The surface this nanobody covers on its target, a bacterial acetyltransferase, includes a strand near the N-terminus and the largely nonpolar face of a neighbouring helix. Every structure and outcome described here is a computational prediction, and none comes from an assay.

Target sequence: MTHDGTSAAPATQETTISPVTWDDERAVVALWEAAGLTRPWNDPAADLRSALETPTSTVLGARLHDVALLDGTLLDGTLPDGTLPDGAVPDGAVPDSALPNSSLVGTVMVGYDGHRGWVYYLAVDEAQRGTGLGRALMVAAEAWLVSQGAPKVQLMVRTTNTAVLGFYAALGYTDQSCVVLGRRTD

Starting nanobody: QVQLVESGGGLVQPGGSLRLSCAASGRGFRKFDINWVRQPPGKGLEWVSGIFGNSNLKTYADSVEGRFTIIRDNDKKMVYLQMTSLKTEDTAVYYCARTPWLGRRSEYEGQGTQVTVSS

Folding the sequences together gives this model.
């Protein structure tokens, strides 16, 4: 039943992670607002603009695609659960670049300040929570920062947000025994 | 530690195709995250693609999107990287790894598999 049946298993989805562009502004801001990451004194569109315009920073977006089935397998030659059919992976079954539909379902902002890599604005659409998307975004963020020369990746968690600490600890992040002190200059 | 063995590299012409294999040993393969990373000649490691063990989530770097597909076979404990439309820029040693920590050589204990794209 699991390979050929009418199983109720979740639809198989493919995610691409790449820098967002200005065409994504509304979707990015909506994700940030829904995740509670915006503040009344910050303009999230301006934050996005600054991240995209600064050479050592960007915002990576995860785009979710529905993939077409071919003979009970995905166009990439796999079953809907991401596994291969018994016995064969067809040559040439993978489409070169055609993804039929996509929506932005997650973001992560990254910046290298010349000393450390930093992560901000990690947001995952509520429907995608529990799928591993947050881990995938952090993998992409770390890879991007390493490509910029960052020797260490850091982030800040508000003291009231203890629920997220387990997530980052599972990725190998540890408390750096620092407090964050800030002063606005605007 | 973790034993991952890469194979399937070779010499191909631009526009060609190759499928790399990553054979995993050990318990709990269905829960493994598996990442492909590559090292071009004279350059550092570059993350290519990842597949997450408990979900159907496949991820790709922008440079390979639409050309490479990551595939997992849980019964055979294999992960594949199906590469198409290969470019000379894809020339590298390819490694598979369970963790995404790109600068830590101990996570890439295998010898990797060489892919050379040239005419």
């Amino acid at each position: 039943m699991t390979h050929d049946g009418t199983s109720a298993a979740p639809a198989t989805q493919e995610t691409t992670i790449s820098p967002v562009t200005w065409d994504d502004e509304r979707a990015v801001v909506a994700l940030w607002e829904a995740a509670g990451l915006t503040r009344p004194w910050n303009d999230p569109a301006a934050d996005l603009r600054s991240a995209l315009e600064t050479p050592t920073s960007t915002v990576l977006g995860a785009r979710l695609h529905d993939v077409a089935l071919l003979d009970g397998t995905l166009l990439d030659g796999t079953l809907p659960d991401g596994t291969l059919p018994d016995g064969a992976v067809p040559d040439g079954a993978v489409p070169d670049s055609a993804l039929p539909n996509s929506s932005l379902v997650g973001t992560v902002m990254v910046g290298y300040d010349g000393h450390r890599g930093w992560v901000y604005y990690l947001a995952v659409d509520e429907a995608q929570r529990g799928t591993g998307l947050g881990r995938a975004l952090m993998v992409a963020a770390e890879a991007w920062l390493v490509s910029q020369g960052a020797p260490k990746v850091q982030l800040m968690v508000r003291t009231t947000n203890t629920a997220v600490l387990g997530f980052y600890a599972a990725l190998g992040y540890t408390d750096q025994s620092c407090v964050v002190l800030g002063r606005r200059t605007d | 530690q973790v034993q991952l063995v890469e194979s399937g590299g070779g010499l191909v012409q631009p526009g060609g195709s190759l499928r790399l294999s990553c054979a995993a040993s050990g318990r709990g393969f269905r829960k493994f995250d598996i990442n492909w990373v590559r090292q071009p000649p004279g350059k550092g490691l570059e993350w290519v693609s990842g597949i997450f063990g408990n979900s159907n989530l496949k991820t790709y770097a922008d440079s390979v999107e639409g050309r490479f597909t990551i595939i997992r076979d849980n019964d055979k404990k294999m992960v594949y990287l199906q590469m198409t439309s290969l470019k000379t820029e894809d020339t590298a040693v390819y490694y598979c790894a369970r963790t995404p920590w790109l600068g830590r050589r101990s996570e890439y204990e295998g010898q990797g598999t060489q892919v050379t794209v040239s005419s």

Residues are numbered sequentially along each chain, not by an antibody scheme. Each mutant is built on and compared with the parent sequence, meaning the best design so far.

What does W101->I do to the starting nanobody?

Result: The mutant comes out far ahead in the prediction and becomes the parent sequence. Neither tryptophan nor the smaller isoleucine holds a lasting contact with the target, so the benefit may be indirect. Next door, binder L102 now rests against target V146, while binder W47 leaves target A143 and binder Y60 loses its hydrogen bond to target E14.

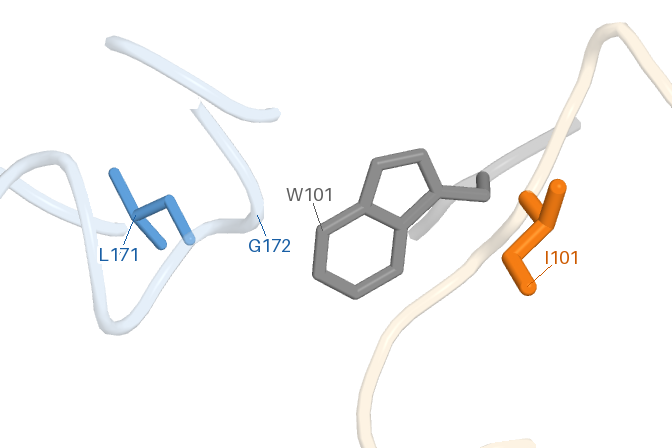
W101->I, with the old side chain in gray, the new one in orange, and target L171 and G172 in blue. In every panel, a dashed line is a polar contact in that particular model; a bond that most other predictions lack is treated as absent in the text.

How does K58->T fare?

Result: It is expected to be a much weaker binder. The binder's lysine lies against target E14, pairs backbones with T15, forms a salt bridge with D76 and hydrogen-bonds to T78. The mutant has no reliable placement, perhaps because short, uncharged threonine lacks lysine's reach.

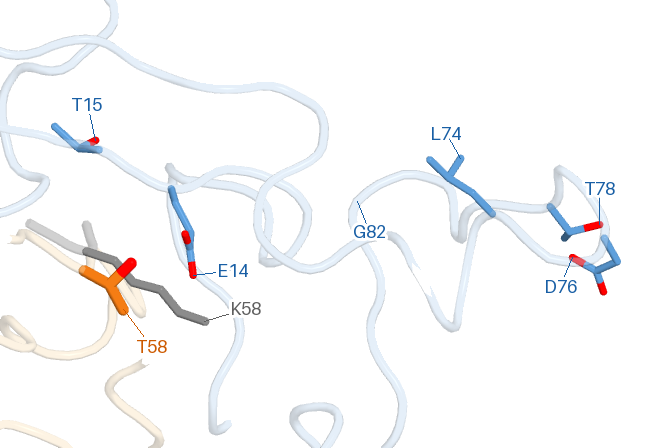
K58->T with target E14, T15, D76 and T78.

What happens with S55->G/L57->I?

Result: The pair is inferior by the score. Glycine gives up the serine's hydrogen bond to the backbone of target T131. Isoleucine keeps the leucine's contact with target L133 and adds T15, T131 and G132, but the nanobody shifts, and its D62 and E65 leave target S18 and T16. Neither swap can be blamed separately.

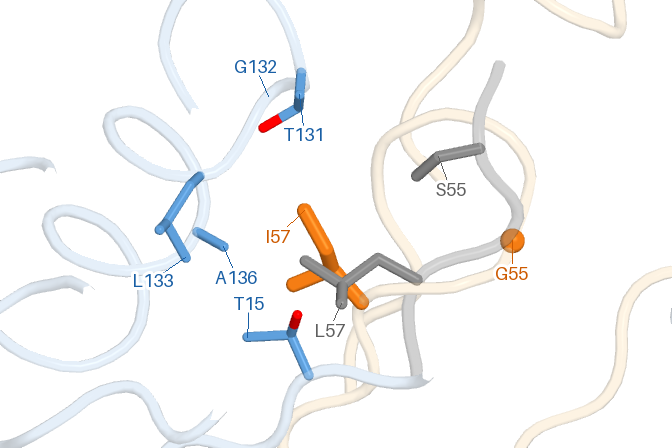
S55->G/L57->I with target T15, T131, G132 and L133.

What is the effect of G53->Y?

Result: This mutant comes out behind in the prediction. Tyrosine only grazes target R135, as glycine does, and its bulk may be why the nanobody moves. New contacts form, including a hydrogen bond from binder N54 to target R135, but binder K58 and I71 come away from target E14 and L84.

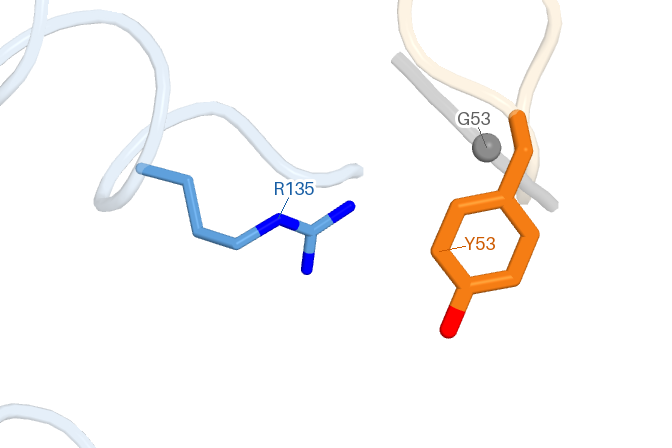
G53->Y beside target R135.

How does I51->H compare?

Result: The prediction puts it about level, and the parent sequence stays. Isoleucine merely brushes target G82 and histidine makes no regular contact, which suggests a peripheral position. The salt bridge between binder K58 and target D76 disappears at no evident cost.

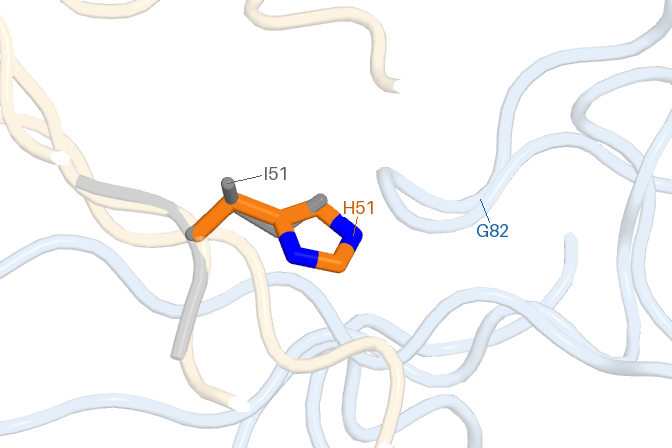
I51->H near target G82.

What comes of L57->G?

Result: A much weaker binder is expected, with no dependable bound arrangement. The binder's leucine makes a hydrophobic contact with target L133. Glycine has no side chain to offer there and may also loosen the backbone.

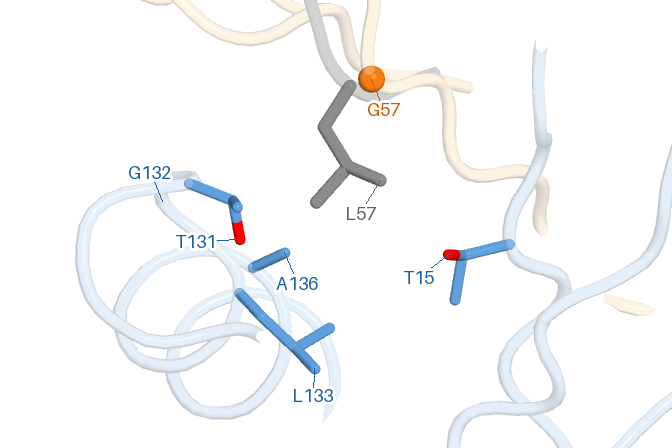
L57->G laid onto the parent's pose, with target T15, L133 and A136.

And N56->L?

Result: By the score it is far inferior. The binder's asparagine sits against target D81 and hydrogen-bonds to its backbone. Leucine is similar in size but keeps no contact, probably because it lacks the polar amide.

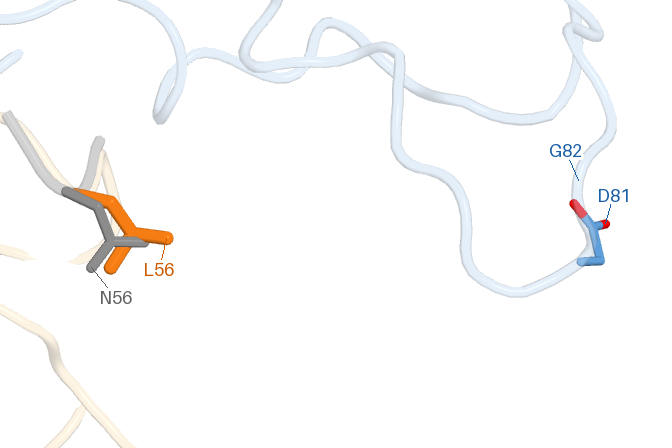
N56->L with target D81 and G82.

What do D33->V/S55->A do together?

Result: They come out far behind in the prediction, and the nanobody cannot be placed with any certainty. In the parent sequence, D33 forms a salt bridge with target R135, and S55 hydrogen-bonds to the backbone of target T131. The nonpolar replacements can make neither bond, though this mutant does not separate the two losses.

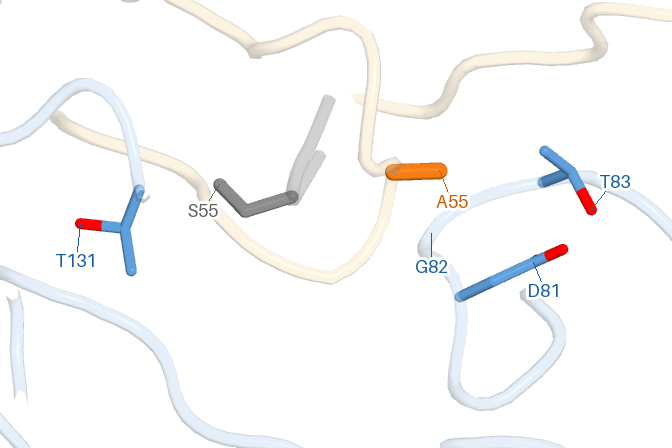
S55->A from the double mutant, laid onto the parent's pose, with target D81, G82, T83 and T131.

What about D33->Q by itself?

Result: It is expected to be a far weaker binder, and its position on the target is uncertain. Glutamine is polar but neutral, so the likely loss is the charge pairing with target R135.

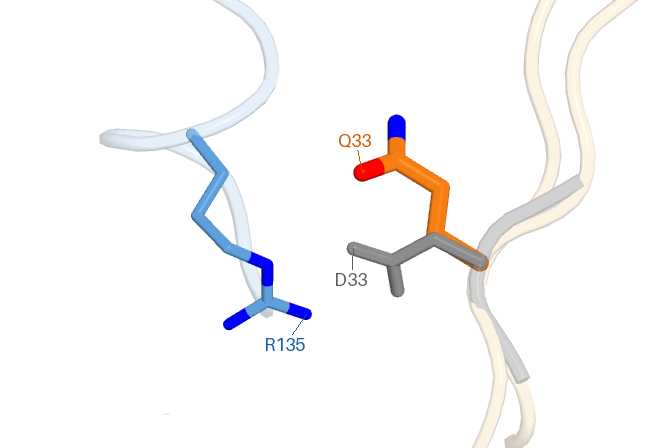
D33->Q laid onto the parent's pose, with target R135.

Where does L57->I/K58->T rank?

Result: The combination is far inferior by the score. Binder I57 reaches target T15, I17 and A136 as well as L133. Binder T58 pairs backbones with target T15 and I17 and hydrogen-bonds to T16, but lacks the lysine's contacts with E14, D76 and T78. As the nanobody shifts, its W47, F52 and S55 lose interactions with target V139, R135 and T131, respectively. The gain along the strand seems to come partly at the helix's expense.

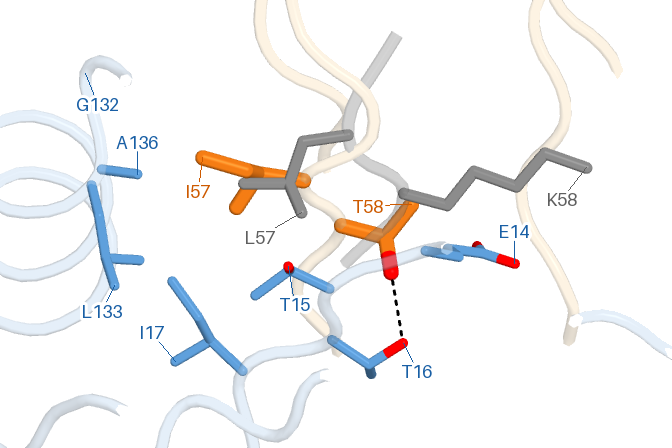
L57->I/K58->T with target E14 to I17, L133 and A136.

How does F52->E/T59->Q turn out?

Result: It comes out far behind in the prediction, without a trustworthy pose. Binder F52 covers R135, A136 and V139 on the target helix, while binder T59 touches target I17 and A136. A charged glutamate and a longer glutamine may suit this mostly nonpolar patch poorly, but their individual effects are unknown.

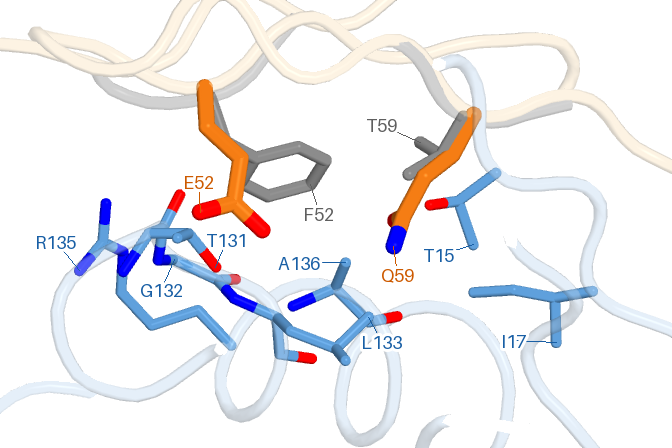
F52->E/T59->Q laid onto the parent's pose, with target I17, R135 and A136.

What does F52->K do?

Result: This mutant is expected to be a much weaker binder. The nanobody docks differently, with the lysine hydrogen-bonding to target Q148 in place of the ring's contacts with R135, A136 and V139. A positive charge is plausibly unwelcome beside that arginine.

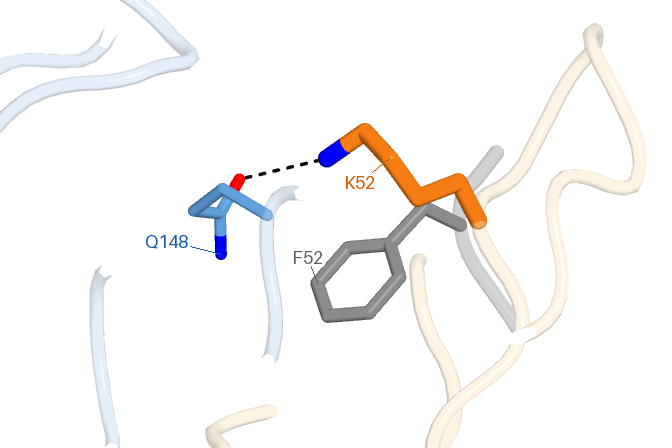
F52->K with target Q148, the parent laid onto the mutant's pose.

What follows from N54->E/S55->G?

Result: The pair is superior by the score, and both swaps join W101->I in the parent sequence. Binder position 54 has no persistent contact before or after, and G55 only skims target T12, without the serine's bond to T131. The nanobody shifts so that its W47 meets target I17, its N56 pairs backbones with target Q13, and its L57 also touches Q13. Binder K58 and I71 let go of target D76 and L84. The new seating along the strand may explain the gain, which cannot be assigned to either swap.

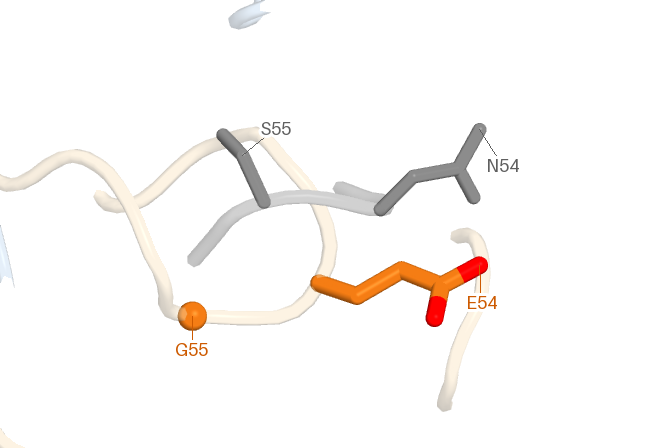
N54->E/S55->G, with the parent laid onto the mutant's pose.

What changes with L102->W?

Result: It is expected to be a stronger binder and is carried forward into the parent sequence. The binder's leucine touches target V146 and V153, whereas tryptophan lies across E142, A143 and V146 and hydrogen-bonds to E142. Its broad ring, which also carries a hydrogen-bond donor, appears to suit this part of the helix. In the accompanying shift, binder F52 leaves target V139.

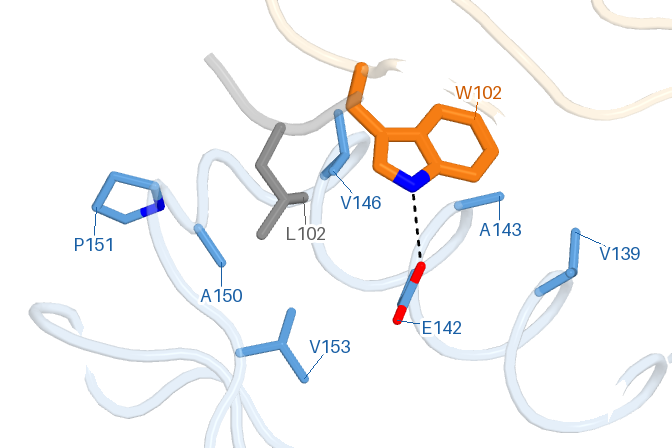
L102->W with target E142, A143, V146 and V153.

How does F52->L perform?

Result: The prediction has it coming out behind. Phenylalanine now spans target G132, R135 and A136, of which leucine retains only G132. Binder L57 and T59 also lose touch with target G132 and A136, respectively. Being hydrophobic is apparently not enough here.

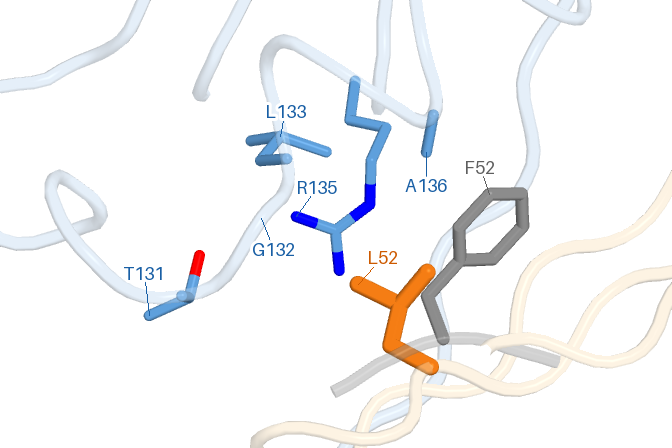
F52->L with target G132, R135 and A136.

And F52->M?

Result: The two designs are about equal by the score, so the parent sequence keeps F52. Methionine holds target G132 and A136, though not R135, perhaps because it can extend farther than leucine. Binder T59 picks up target I17, while binder L57 loses target G132.

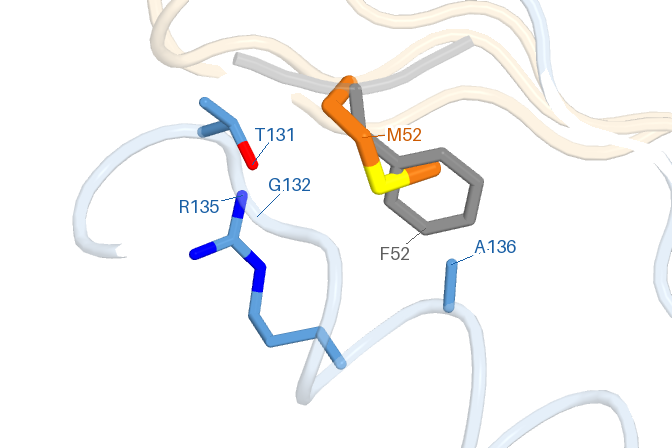
F52->M with target G132, R135 and A136.

What is the effect of P100->Q?

Result: The mutant is expected to be a weaker binder. Proline rests on target V139, while glutamine instead hydrogen-bonds to the backbone of target A170 and touches L171. The nanobody moves, and its T99 takes over at V139. Proline's rigid, nonpolar ring may be better at holding this loop against the helix.

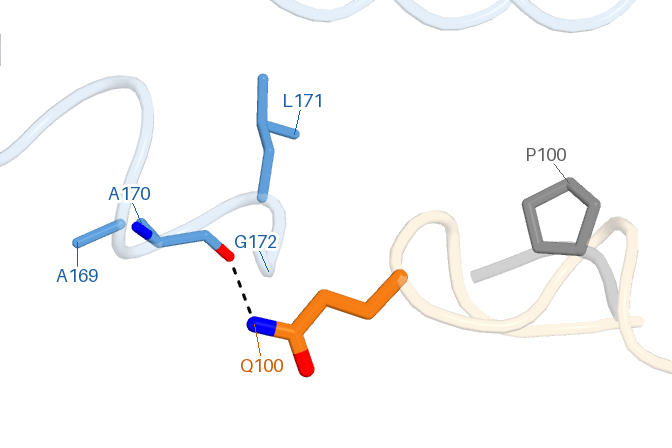
P100->Q with target A170 and L171, the parent laid onto the mutant's pose.

The best design overall carries N54->E/S55->G/W101->I/L102->W and comes out far ahead of the starting nanobody in the prediction, with a well-defined modelled interface.

Its sequence: QVQLVESGGGLVQPGGSLRLSCAASGRGFRKFDINWVRQPPGKGLEWVSGIFGEGNLKTYADSVEGRFTIIRDNDKKMVYLQMTSLKTEDTAVYYCARTPIWGRRSEYEGQGTQVTVSS

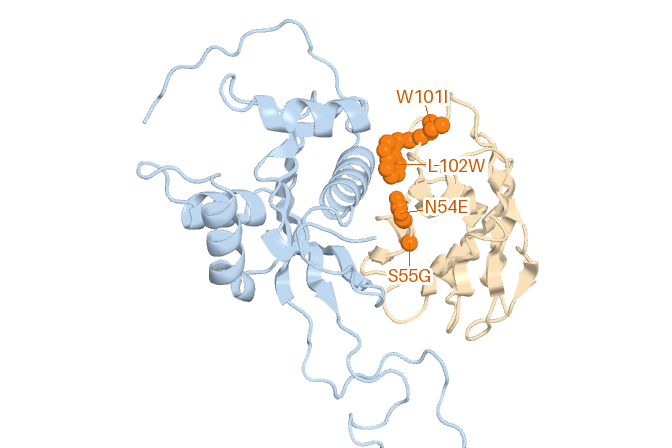
The whole final complex, with the target in pale blue, the binder in pale orange, and side chains that differ from the start as orange spheres.

What does this target want from a binder?

The predictions favor holding strand and helix together. Along the strand, binder N56, K58 and Y60 pair their backbones with target Q13, T15 and I17. Asparagine is preferred to leucine at binder position 56, and long lysine to threonine at 58, although the best design does without the salt bridge to target D76. Between them, position 57 calls for a hydrophobic side chain such as leucine against target L133.

Along the helix, the predictions favor an acidic residue at binder position 33 facing target R135, phenylalanine or methionine at 52 over target G132 and A136, proline at 100 on target V139, and tryptophan at 102 across target E142 to V146. Binder W47 adds cover over target V139 and A140. Binder I101 and the E54/G55 pair are also favored, seemingly for indirect reasons.

The swaps to avoid are those that neutralize binder D33, put a charge at 52, add a bulky ring at 53 or strip the side chain from 57. New contacts alone are a poor guide, since several mutants gain some, lose established ones and come out behind in the prediction.